# Fitting a nanobody to a Streptomyces carrier protein

The target is a carrier domain-containing protein from Streptomyces, possibly just one domain of it. Its site spans helices and loops, with both hydrophobic and acidic side chains.

Target: MQHAHPASPHLTGVVKKILAAASEPPVDPGGLTDDEPLNGERLHINSLTLIGLLVQVEEETGVVLSDELFVGRSFATVADVTAIVEQSSEAAA

Starting nanobody: QLQLVESGGGLVQAGGSMRLSCAASGTGRIFIDGWHRQAPGKQRELVARIIGGLPIYDDSVKGRFTISRDNTKNTVYLQMNSLKVEDTAVYYCAALVFKEDTGAFQFEAYWGQGTQVTVSS

Computed backbone of the complex, before any changes:
Amino acid sequence: MQHAHPASPHLTGVVKKILAAASEPPVDPGGLTDDEPLNGERLHINSLTLIGLLVQVEEETGVVLSDELFVGRSFATVADVTAIVEQSSEAAA
Amino acid sequence: QLQLVESGGGLVQAGGSMRLSCAASGTGRIFIDGWHRQAPGKQRELVARIIGGLPIYDDSVKGRFTISRDNTKNTVYLQMNSLKVEDTAVYYCAALVFKEDTGAFQFEAYWGQGTQVTVSS
């Protein structure tokens, strides 16, 4: 039983929708893979938009992101965002 | 490099008020800053924080505590009202700072040394 590896489909979907809307320009979330770079061909997330999108993720998922889990972590892809959301949910217990 | 210095802790009666200050000095672009606390035998927990100018509170302190930031002094405050014995803890100021590398987002954490808040009945 591998609780820590796969993010829930609901959390991943919420994160992809938020990321797609936060990109400059916005994109369709339907084509985003977990490996999609936050700043690449499709997504264009910069530091200012990262701040805003993380607030929105907390509001829509109800998960308070754990500040300690940001340290030592590199956020390059969609999966990196879903991973911290999942891990913050577990650490809150 | 960023240094954080807390002040304002001490002993207070239940129902009383106290204001904590955290002055930051040095360089770096703060992503998130705020307050955590650690009661004896407990893990450190979030009390309040500011991200993008938006304050967020733990449910146990909503309506009683107020976080604010003075950007001209690079100082974050925690106003604590209607204090309860359960609020007794060491309070830590913390900041997450952007590392300025390209290609991916990375962060560094800075913590103060902590200030004791003791609420007596």

Structures and outcomes alike are computed: a model's judgement of each interface stands in for an assay. Numbering is sequential along each chain, not an antibody scheme. Each round swaps binder residues in the incumbent, the best design so far.

## CDR1 and CDR3

Q: Binder Phe31 rests against target Ile51, Leu54 and Phe70. What does p.Phe31Met do?

A: Predicted affinity decreases, so the starting design stays. Met31 reaches only target Ile51, and binder Arg29 loses its hydrogen bond to target Ser47. A flexible chain may fit this hydrophobic patch less snugly.

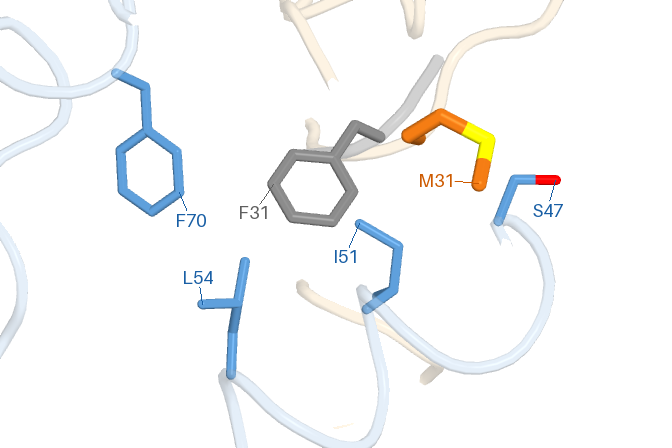
The swap p.Phe31Met, old side chain gray and new orange, with target Ser47, Ile51, Leu54 and Phe70 in blue. Dashes in these pictures mark polar contacts in a single prediction; only those that persist from model to model count as bonds in the text.

Q: Binder Arg29 bonds to target Ser47, Phe31 covers that patch, and Phe98 meets target Ser47, Leu50 and Ile51. What about p.Arg29Gln/p.Phe31Trp/p.Phe98Thr?

A: The predicted effect is strongly negative. The binder cannot be placed reliably, so no contacts explain the result.

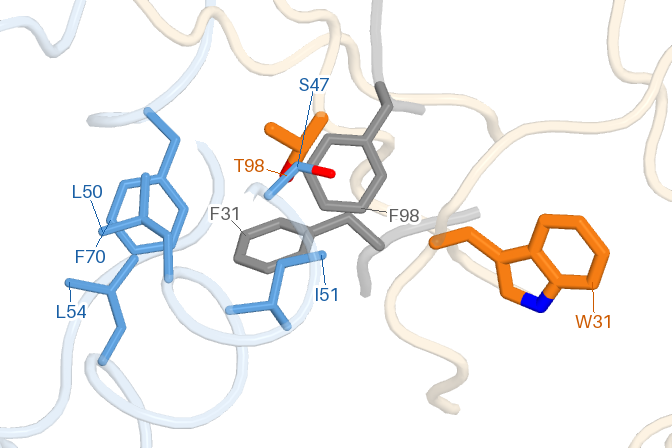
The swaps p.Phe31Trp/p.Phe98Thr near target Ser47, Ile51 and Phe70.

Q: Binder Ile32 and Leu96 touch target Asp67, Leu96 also meets target Phe70, and Gly103 grazes target Ala76. How does p.Ile32Lys/p.Leu96Asn/p.Gly103Phe fare?

A: Predicted affinity decreases sharply, leaving the binding geometry uncertain. Positions 32 and 96 may need nonpolar side chains, though neither swap is tested alone.

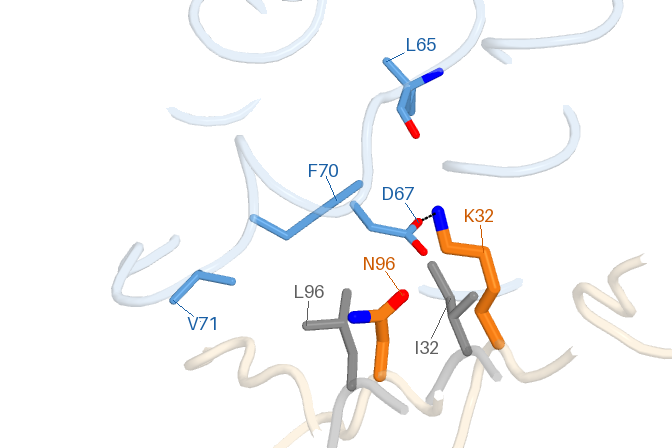
The swaps p.Ile32Lys/p.Leu96Asn near target Asp67 and Phe70.

## The target helix from Ser47 to Glu59

Q: In CDR2, the binder's own Ile51 touches target Val55. What follows from p.Ile51Met?

A: Predicted affinity increases, and Met51 joins the incumbent. It keeps target Val55 and adds Leu54 and Glu58. Its longer reach probably outweighs the loss of binder Arg49's hydrogen bond to the backbone of target Leu65.

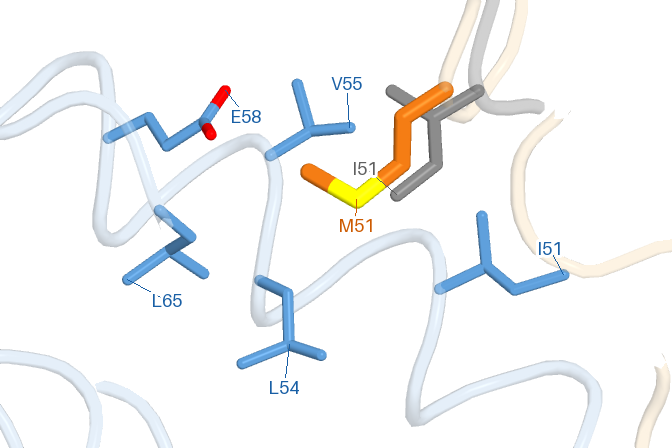
The swap p.Ile51Met with target Leu54, Val55 and Glu58.

Q: Binder Phe31 still covers target Ile51, Leu54 and Phe70. What happens with p.Phe31Ile?

A: The predicted effect is neutral, and Phe31 stays. Ile31 touches only target Ile51, as Met31 did, so that shrinking footprint cannot by itself explain methionine's result. Binder Arg29's added contacts with target Ser47 may compensate here.

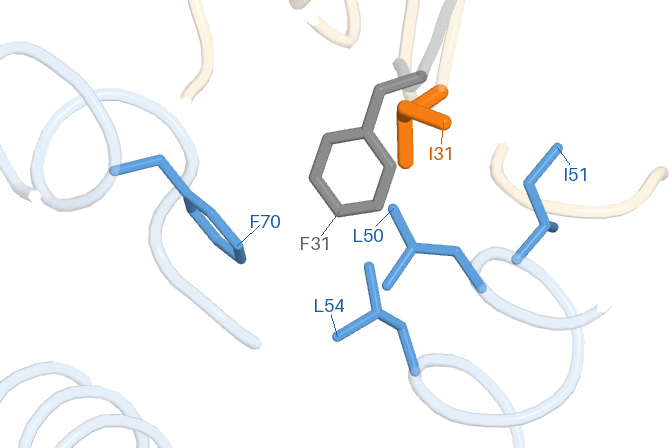
The swap p.Phe31Ile with target Ile51, Leu54 and Phe70.

Q: The binder's Leu54 lies against target Val55. What does p.Leu54Arg bring?

A: The predicted effect is positive, and Arg54 is carried forward. It retains target Val55, reaches Glu59 and forms a salt bridge with Glu58, while binder Arg49 regains its backbone bond. Arginine likely suits this spot because its hydrocarbon stem can cover valine while its charged tip meets the acids.

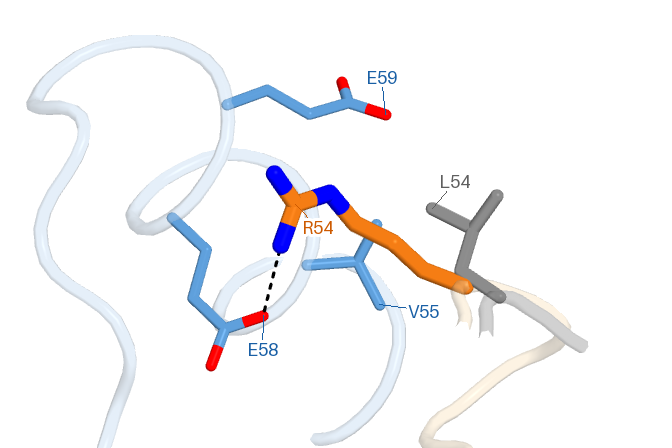
The swap p.Leu54Arg with target Val55, Glu58 and Glu59.

Q: Binder Arg29 hydrogen-bonds to target Ser47. How does p.Arg29Ile compare?

A: Predicted affinity is about unchanged, and the incumbent stands. Ile29 only brushes target Ser47 and Ile51, suggesting that the hydrogen bond is worth little.

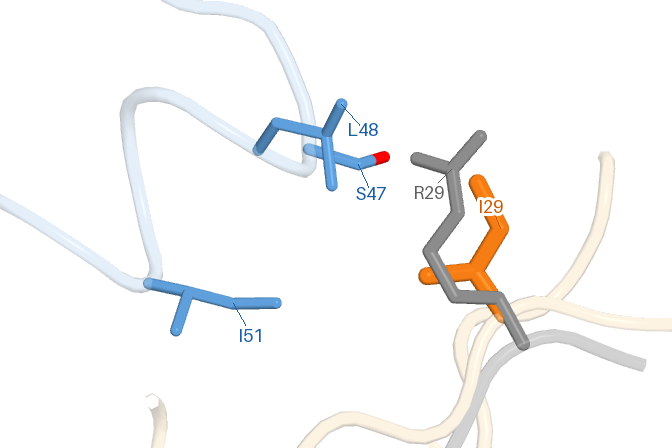
The swap p.Arg29Ile with target Ser47, Leu48 and Ile51.

## Around target Asp67 and Phe70

Q: Binder Arg49 forms salt bridges with target Glu58 and Asp67, Ala104 touches target Ala76, and Phe107 meets target Phe70 and Phe75. What comes of p.Arg49Glu/p.Ala104Trp/p.Phe107Trp?

A: Predicted affinity decreases steeply, and no dependable complex emerges. Repulsion between acids and crowding by the tryptophans are both plausible causes.

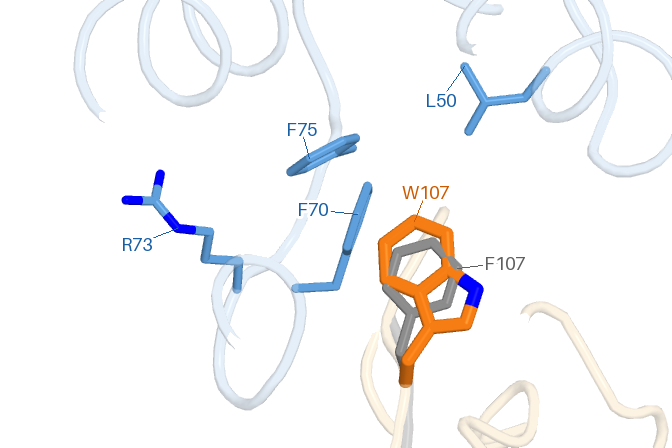
The swap p.Phe107Trp with target Leu50, Phe70 and Phe75.

Q: Binder Ala109 scarcely reaches target Val71. What about p.Ala109Leu?

A: The predicted effect is negligible, so the swap is not kept. Leu109 contacts target Asp67, Glu68 and Val71, but binder Arg49 loses its bridge to target Asp67. Gains and losses may cancel.

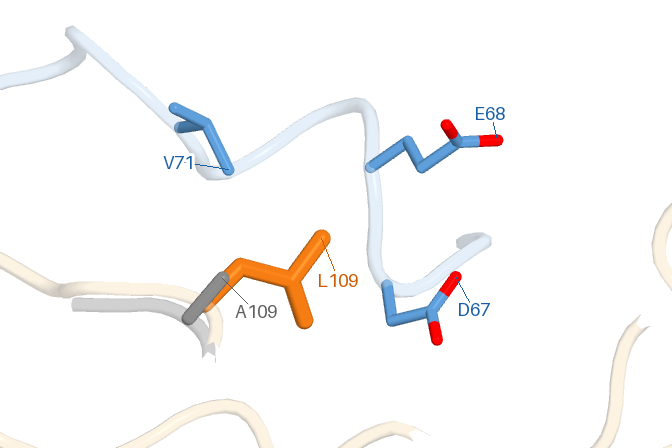
The swap p.Ala109Leu with target Asp67, Glu68 and Val71.

## Around target Ile51 and Val55

Q: Binder Gly52 skims target Ile51 and Val55, Arg54 pairs with target Glu58, and Thr102 has no consistent partner. What does p.Gly52Leu/p.Arg54Leu/p.Thr102Gly do?

A: The predicted effect is strongly negative. Leu52 presses on target Ile51 and Val55, position 54 loses its salt bridge, and binder Phe31 leaves target Leu54 and Phe70. Undoing the earlier arginine gain probably contributes.

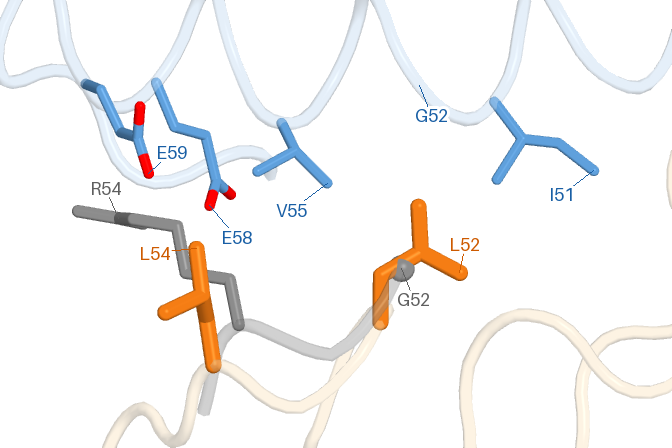
The swaps p.Gly52Leu/p.Arg54Leu near target Ile51, Val55 and Glu58.

Q: And p.Gly52Leu alone, where glycine skims those same target residues?

A: Predicted affinity again decreases sharply, so this swap suffices. Leu52 gains target Ile51 and Val55, but binder Met51 loses target Leu54, and binder Arg54 loses target Val55. Glycine probably permits a close approach or loop shape that leucine cannot.

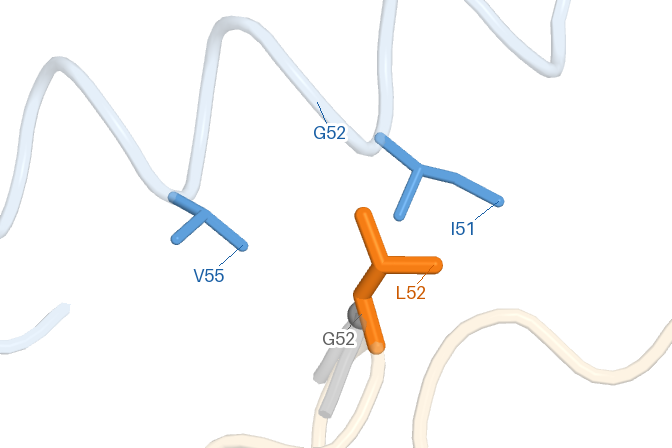
The swap p.Gly52Leu with target Ile51, Gly52 and Val55.

Q: Binder Arg29 bonds to target Ser47, Phe31 covers target Ile51, Leu54 and Phe70, and Ala109 grazes target Val71. How does p.Arg29Ile/p.Phe31Leu/p.Ala109Leu fare?

A: Predicted affinity increases, and all three swaps enter the incumbent. Leu31 keeps phenylalanine's partners, Ile29 makes only glancing contact, and Leu109 meets target Asp67, Glu68 and Val71. In the binder framework, His36 gains a hydrogen bond to target Asp67 and Arg44 a salt bridge to target Glu68, while Arg49 in CDR2 loses its bonds to target Leu65 and Asp67. Ile29 and Leu109 were each neutral alone, so the gain may come from Leu31 or from the combination.

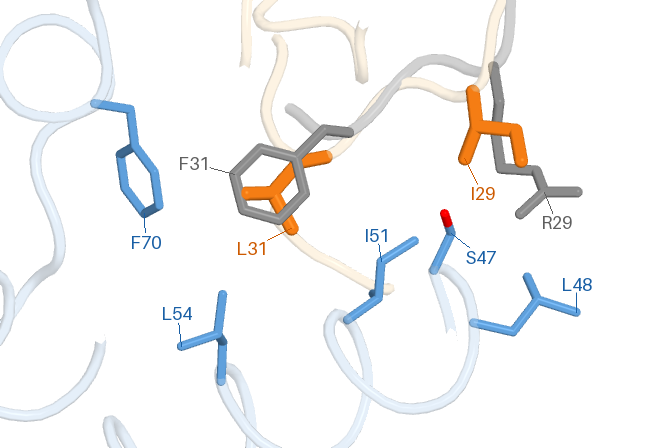
The swaps p.Arg29Ile/p.Phe31Leu near target Ser47, Ile51, Leu54 and Phe70.

## CDR3 and the target's hydrophobic face

Q: Binder Phe105 nestles among target Leu38, Ile45, Asn46, Ser47, Leu50 and Phe75, bonding backbone to backbone with the last. Binder Phe98 meets target Ser47, Leu50 and Ile51, and Gln106 touches target Ser74. What follows from p.Phe98Asn/p.Phe105Asn/p.Gln106Asp?

A: The predicted effect is large and negative. Both asparagines hydrogen-bond to target Ser47 but lose the rings' other partners, and Asp106 finds no lasting contact. The new bonds apparently cannot replace buried hydrophobic surface.

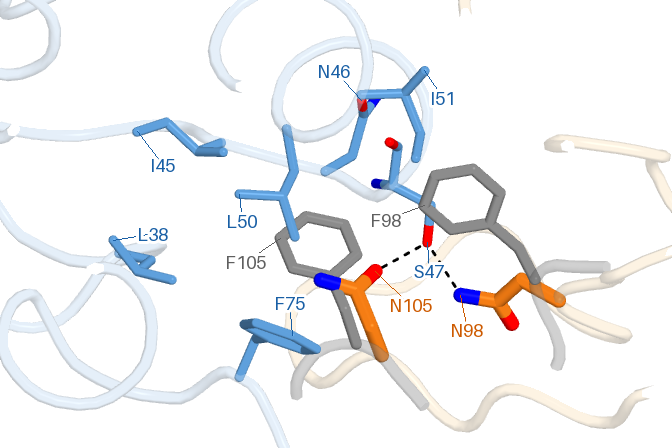
The swaps p.Phe98Asn/p.Phe105Asn near target Ser47, Leu50 and Phe75.

Q: Binder Leu31 and Leu96 both touch target Phe70, and Phe105 fills the pocket just described. What about p.Leu31Met/p.Leu96Arg/p.Phe105Ile?

A: Predicted affinity decreases greatly, with no trustworthy placement to inspect. A charge at 96 or an underfilled pocket could be responsible.

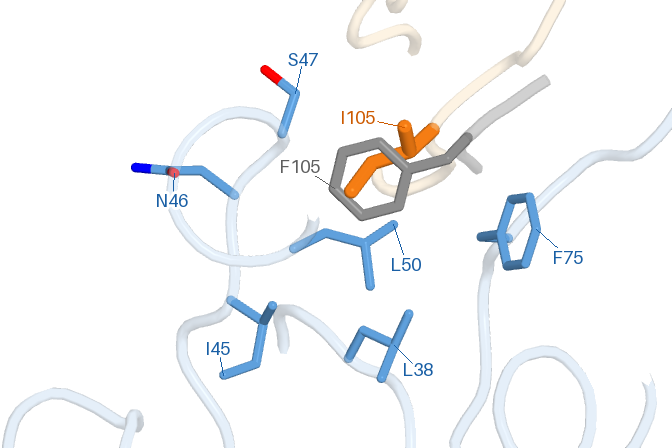
The swap p.Phe105Ile with target Leu38, Ile45, Leu50 and Phe75.

Q: Binder Ile32 and Leu96 contact target Asp67 and Phe70, with Phe105 in its pocket. What does p.Ile32Trp/p.Leu96Lys/p.Phe105Thr do?

A: The predicted effect is severely negative, and the complex is unresolved. Bulk, charge and ring loss arrive together, so their costs cannot be separated.

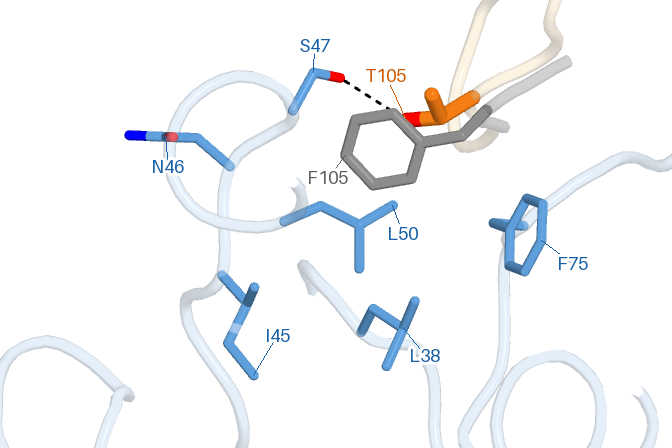
The swap p.Phe105Thr with target Leu38, Ile45, Leu50 and Phe75.

Q: Binder Ile56 touches target Val64, while Phe105 and Phe107 share target Phe75. How does p.Ile56Leu/p.Phe105Gly/p.Phe107Lys compare?

A: Predicted affinity decreases steeply, and the binder's position becomes uncertain. Removing both rings seems a likelier cause than the conservative swap at 56.

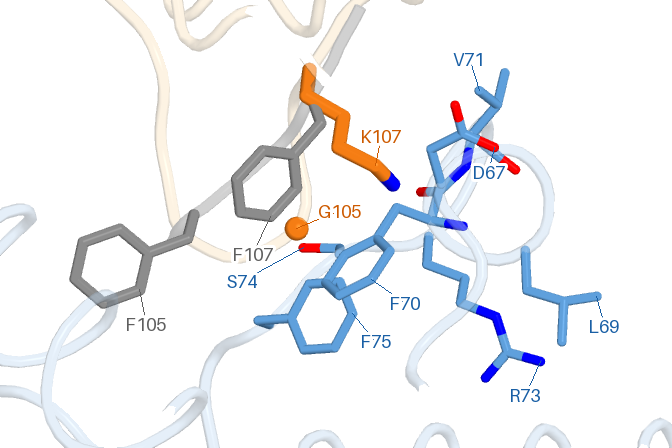
The swaps p.Phe105Gly/p.Phe107Lys, laid onto the earlier design's pose, near target Phe70 and Phe75.

Q: Binder Ile29 brushes target Ser47 and Ile51, Leu31 covers target Ile51, Leu54 and Phe70, and Phe98 meets target Ser47, Leu50 and Ile51. What comes of p.Ile29Tyr/p.Leu31Glu/p.Phe98Tyr?

A: The predicted effect is strongly negative. Tyr29 has no stable partner, Glu31 keeps only target Ile51, and Tyr98 only target Ser47. A carboxylate and a hydroxyl are probably costly to bury against this face.

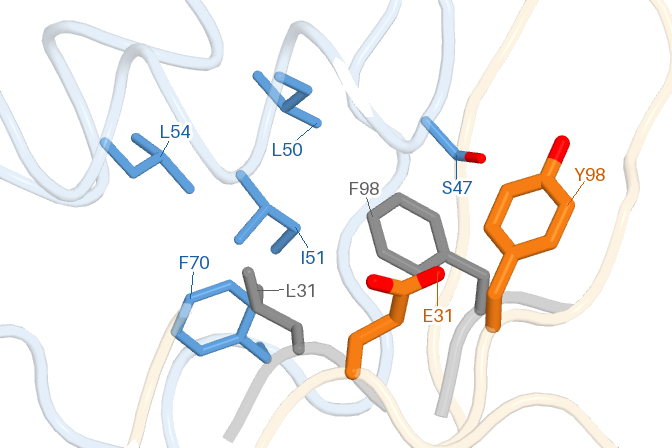
The swaps p.Leu31Glu/p.Phe98Tyr near target Ser47, Ile51, Leu54 and Phe70.

## The whole interface

The best design is p.Arg29Ile/p.Phe31Leu/p.Ile51Met/p.Leu54Arg/p.Ala109Leu, whose predicted affinity increases greatly over the start.

Final nanobody: QLQLVESGGGLVQAGGSMRLSCAASGTGIILIDGWHRQAPGKQRELVARIMGGRPIYDDSVKGRFTISRDNTKNTVYLQMNSLKVEDTAVYYCAALVFKEDTGAFQFELYWGQGTQVTVSS

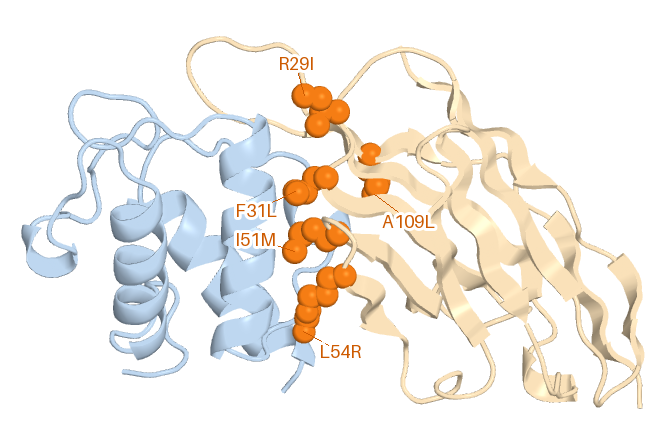
The final complex, target pale blue and binder pale orange, with side chains that differ from the start as orange spheres.

The predictions favor hydrophobic cover for the target's nonpolar face: binder Phe98, Phe105 and Phe107, supported by Leu31, Ile32 and Leu96. Apart from position 31, that evidence comes from contacts and combined swaps. In CDR2 they favor a long nonpolar side chain at 51, glycine at 52 and arginine at 54, which joins Arg49 at target Glu58. Binder His36, Arg44 and Leu109 meet the acidic edge at target Asp67 and Glu68, while position 29 accepts arginine or isoleucine.

They disfavor leucine's bulk at 52, methionine at 31, and combinations that strip CDR3's rings or put polar groups against the hydrophobic face. Judge any added contact together with the contacts it displaces.